# Designing a minibinder against YbeY

The target is the rRNA maturation RNase YbeY from Candidatus Roizmanbacteria.

Target sequence: MIIVNSDPRYHITKKKIKLYASSTLLSLGISDNYDVNIIFVGKRKMKTIAYKYKHENFALPVLTFPYVDDKNEQNKLLGEIFICYPQALLLAAEKEKKVYDMIEQLIEHGIKNLVNET

Starting binder sequence: MPSNMTLKEAIALFESWSPEQQTEMVAYAKRRRDNGGSSPPPPPFAVELFEALYRLDKEGDFTADDLEAIKRDD

All structures and outcomes here are computed predictions, and none comes from an experiment.

## Helix 1, helix 4 and the neighboring loops

The first design applies D61->L/A69->G to the starting binder, which serves as the reference. Binder D61, in a loop, rests against target K98 and V99 and hydrogen-bonds to the V99 backbone, while A69, in helix 4, lies against target Y10 and Y85. With the pair, the predicted affinity falls sharply. No reliable bound structure emerges. Leucine has no polar side chain for hydrogen bonding, and glycine tends to loosen helices, so either could be responsible.

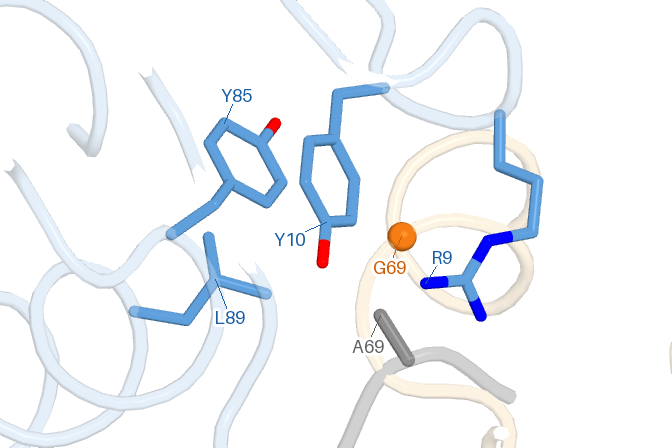
A69->G near target R9, Y10, Y85 and L89, with the old side chain in gray, the new one in orange and target residues in blue. Here and below, any dashes link polar atoms that lie close in one sampled model; the text counts only contacts that most of the models share.

L7->Y changes a helix 1 leucine that touches target A93. The substitution is expected to weaken binding. Tyrosine reaches target A92, A93 and V99 and hydrogen-bonds to the L89 backbone, but binder F62 loses its contact with that same leucine. The ring may win its contacts by displacing a neighbor.

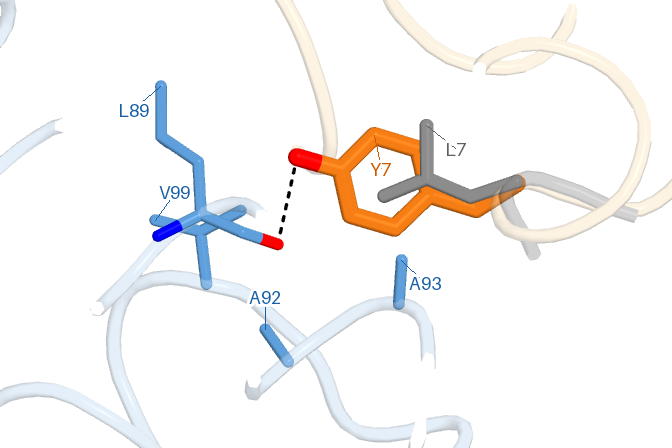
L7->Y beside target L89, A92, A93 and V99.

In helix 4, I70->Y replaces an isoleucine that nestles against target L89 and L90 and hydrogen-bonds through its backbone to target K43. With this substitution, the binder is predicted to bind less avidly. Its placement becomes uncertain, perhaps because the two leucines suit a compact aliphatic partner better than a long ring with a polar tip.

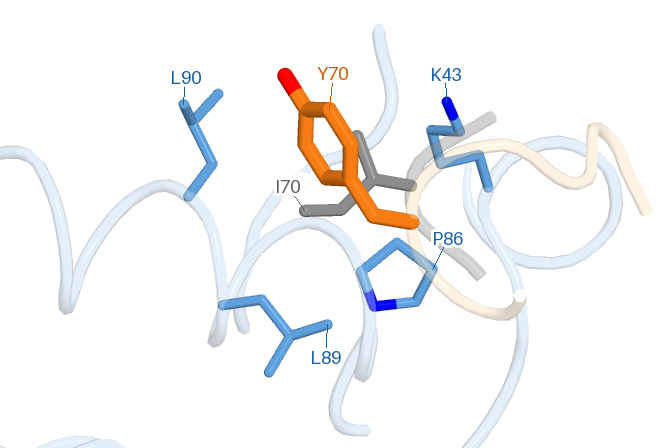
I70->Y with target K43, P86, L89 and L90.

K8->Y/D61->Q alters a helix 1 lysine lying on target A93, together with the aspartate bonded to the target V99 backbone. The computed affinity falls. Y8 touches target A93 and E94, and binder E68 gains a salt bridge to target R9, but Q61 only grazes V99 and binder F62 leaves target L89. A loosened loop is a plausible cause, although the substitutions cannot be judged separately.

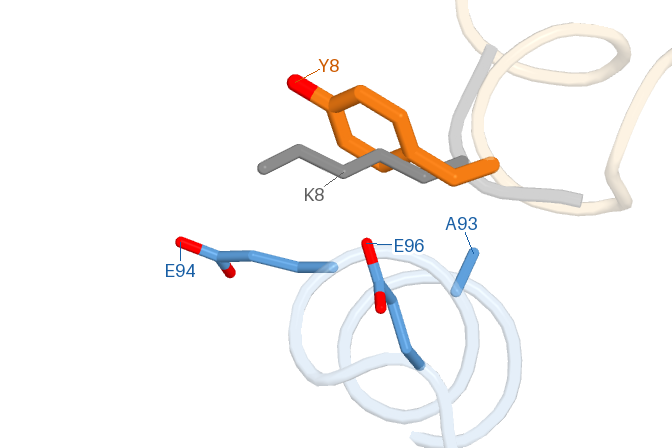
K8->Y next to target A93, E94 and E96.

L7->R puts a positive charge in place of the leucine on target A93. It is expected to leave binding about as is. Arginine keeps that contact and adds a hydrogen bond to the target K97 backbone. However, binder K8 leaves A93, and D61 loses both its contact with target K98 and its bond to V99, so gains and losses may cancel.

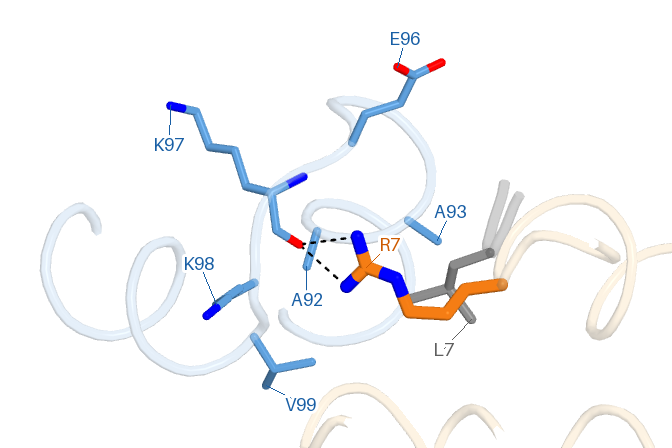
L7->R among target A92, A93, E96, K97, K98 and V99.

K8->Q/D73->Q neutralizes the lysine on target A93 and a loop aspartate that only brushes target K43. The model suggests that this binder holds the target far less avidly, and it finds no dependable docking arrangement. Each lost charge lies near opposite charges on the target, so weaker electrostatic attraction at either site may contribute.

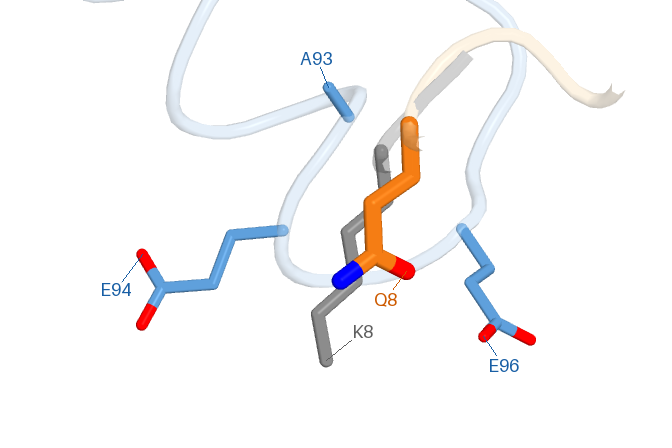
K8->Q near target A93, E94 and E96.

D66->Y replaces a helix 4 aspartate that hydrogen-bonds to target Y85 and sits against both Y85 and L89. With tyrosine here, the predicted affinity drops steeply. The complex can no longer be modelled with confidence. A short carboxylate is a good acceptor for a tyrosine hydroxyl, and a bulky ring probably cannot reproduce that geometry.

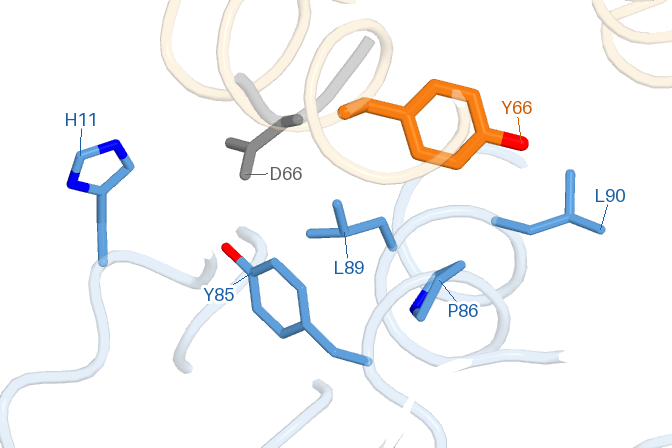
D66->Y with target H11, Y85, P86, L89 and L90.

A69->I/D73->E enlarges the alanine against target Y10 and Y85 and lengthens the aspartate at the edge of target K43. The combination is expected to weaken binding. Yet I69 adds contacts with target R9 and P86, and E73 forms a salt bridge with K43. These gains do not explain the outcome, though a β-branched isoleucine may fit poorly where the helix approaches the target closely.

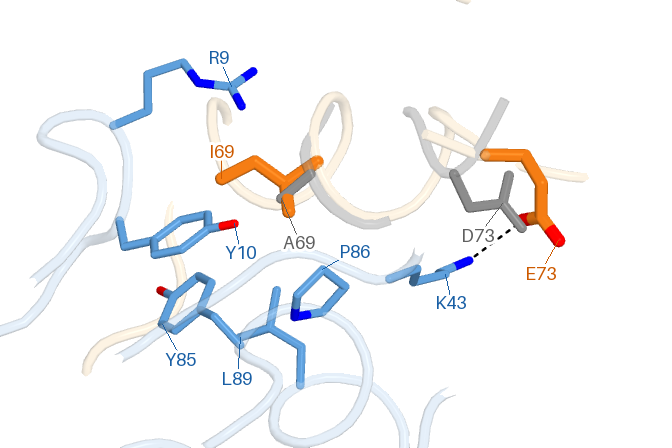
A69->I/D73->E with target R9, Y10, K43, Y85, P86 and L89.

## Helices 1 and 3 and target residues 90 to 98

E59->D shortens a helix 3 glutamate that forms a salt bridge with target K98. In the prediction, the binder may well bind just as before. Aspartate makes no lasting contact with the target, which suggests that the salt bridge contributes little, as is common for charge pairs exposed to water.

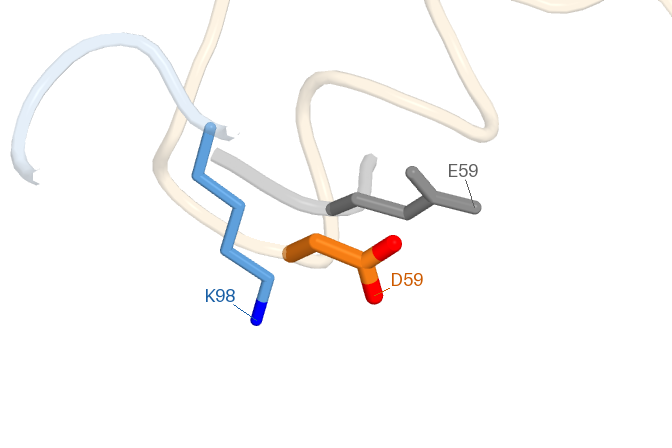
E59->D and target K98.

L7->K/I11->V changes two helix 1 residues, the leucine on target A93 and an isoleucine on target L90. With both, the predicted affinity rises substantially, and this design becomes the reference. K7 keeps the A93 contact and hydrogen-bonds to the target K97 backbone, while the smaller V11 now rests on A93. The helix may therefore seat itself better. Arginine at position 7 makes the same contacts with no net benefit, so the new hydrogen bond is unlikely to be the whole explanation, and neither substitution can take sole credit.

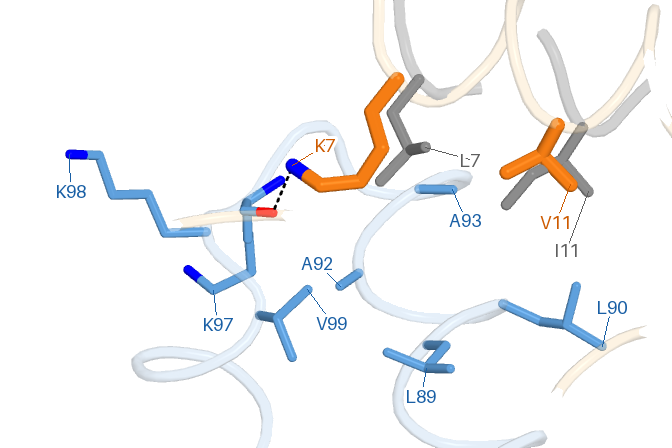
L7->K/I11->V with target L89, L90, A92, A93, K97, K98 and V99.

Next comes K8->R/E59->K. In the new reference, binder K8 lies against target A93 and E94 and forms a salt bridge with E94, while E59 scarcely reaches target K98. The pair is expected to weaken binding greatly. R8 hydrogen-bonds to the target E94 backbone, and through its own backbone to E96, but the salt bridge and packing are gone. K59 has no stable partner. The lost lysine contacts may be to blame, as may a positive charge placed near K98.

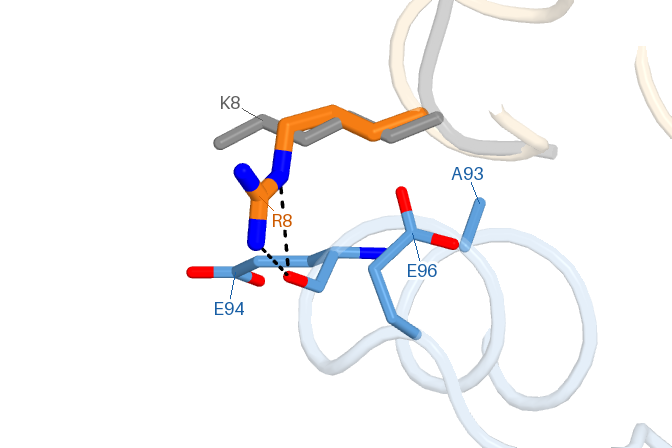
K8->R beside target A93, E94 and E96.

A46->M enlarges a helix 3 alanine that has no persistent contact with the target. With methionine, the binder is predicted to bind more avidly, and the substitution joins K7 and V11 in the reference. M46 also stays clear of the target, so contacts offer no explanation. Improved packing within the binder is one possibility.

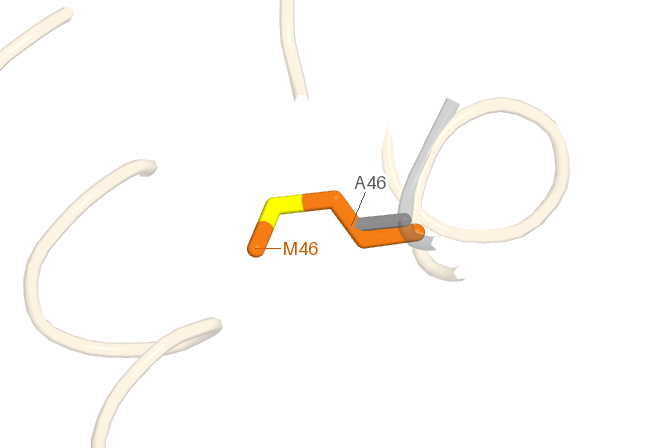
A46->M, with no target residue close enough to draw.

T6->S trims the loop residue just before helix 1, which hydrogen-bonds to target E96. The computed affinity stays about where it was, and the reference keeps threonine. Serine makes the same bond, suggesting that the hydroxyl does the work and the methyl group is dispensable.

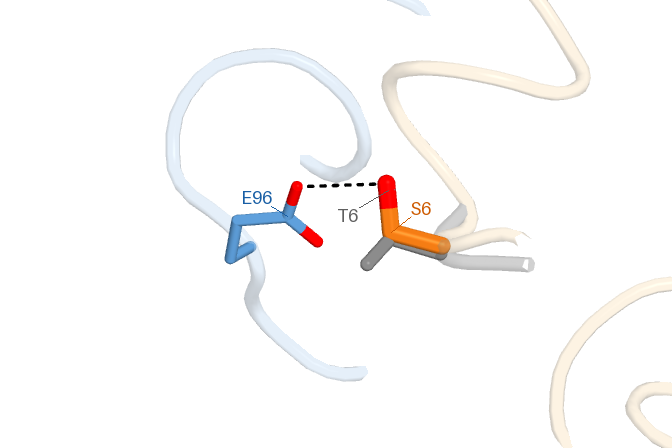
T6->S with target E96.

## Helices 1 to 4 and the loop around position 61

K7->W/D66->R replaces the lysine that engages target A93 and the K97 backbone, along with the aspartate bonded to target Y85. This design is expected to bind much more weakly. W7 spreads over target L89, A92, A93 and V99 and hydrogen-bonds to the L89 backbone, while R66 touches L89 and V99 but abandons Y85. Binder K8 moves its salt bridge from target E94 to E96, T6 loses its bond to E96, and D65 gains one to target H11. Both large side chains probably force a rearrangement, in keeping with the separate tyrosine substitutions at these positions.

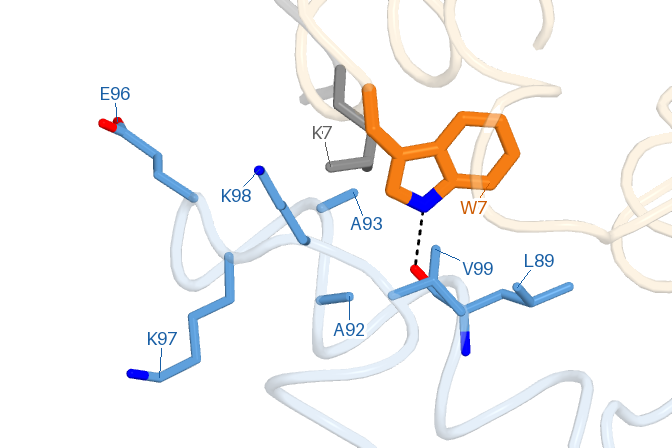
K7->W among target L89, A92, A93, E96, K97, K98 and V99.

K30->I/V47->E changes residues in helices 2 and 3, neither in regular contact with the target. The resulting binder is modelled as binding less avidly. The new side chains do not engage the target either, but the backbone of binder R72 loses a hydrogen bond to target K43. The effect is presumably indirect, since exchanging charged and hydrophobic residues can disturb the binder's own fold.

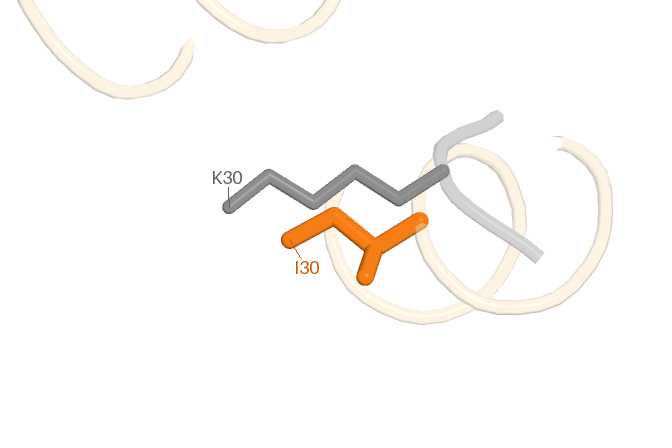
K30->I, with no target residue near enough to show.

E15->R/F50->Y alters a helix 1 glutamate that just reaches target L90 and a helix 3 phenylalanine with no consistent target contact. The predicted affinity is essentially unchanged, and neither substitution is kept. R15 settles against L90, while Y50 remains off the interface. The added contact seems too peripheral to matter, although opposing effects could cancel.

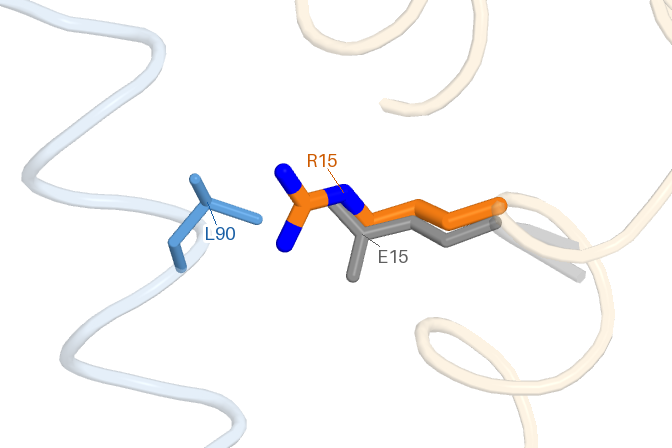
E15->R beside target L90.

D61->L, on its own, replaces the loop aspartate that touches target K98 and hydrogen-bonds to the V99 backbone. It is expected to weaken binding severely. Leucine still touches K98, but the hydrogen bond disappears. Binder K8, F62 and T63 lose their contacts with target A93, L89 and H11, respectively, while D65 gains one with H11. The aspartate probably positions the whole loop, and its loss could account for the earlier D61->L/A69->G result without any effect from glycine.

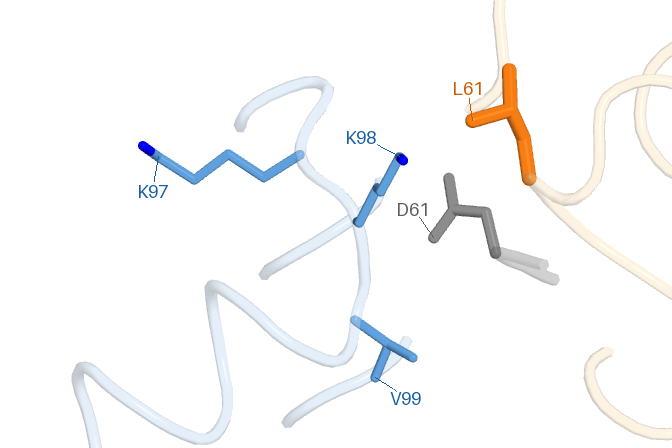
D61->L with target K97, K98 and V99.

## The assembled interface

The best design carries L7->K/I11->V/A46->M. It is predicted to bind much more strongly than the starting binder, and its interface is modelled with confidence.

Final binder sequence: MPSNMTKKEAVALFESWSPEQQTEMVAYAKRRRDNGGSSPPPPPFMVELFEALYRLDKEGDFTADDLEAIKRDD

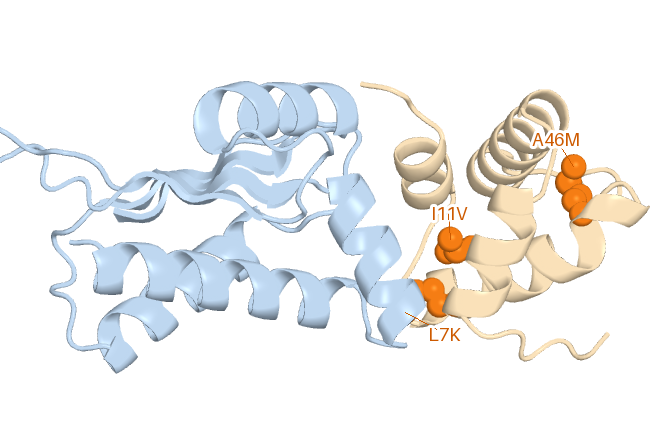
The final complex, with the target in pale blue, the binder in pale orange and the side chains that differ from the start as orange spheres.

The predictions favor modestly sized hydrophobic groups on the target's nonpolar surface: binder V11 on A93, A69 against Y10 and Y85, and I70 on L89 and L90, with F62 also covering L89. Around these they favor well-placed polar groups. Binder D61 bonds to the target V99 backbone and D66 to Y85, and both are best left as aspartates. K7, in combination with V11, reaches the target K97 backbone, K8 pairs with target E94, and a hydroxyl at position 6 serves target E96. Away from the interface, methionine is preferred to alanine at binder position 46.

The computed results argue against aromatic rings at binder positions 7, 66 and 70 and against leucine at 61, while the salt bridge from position 59 appears optional. Extra contacts are a poor guide on this target, since the predictions repeatedly disfavor larger side chains that gain them while disturbing their neighbors.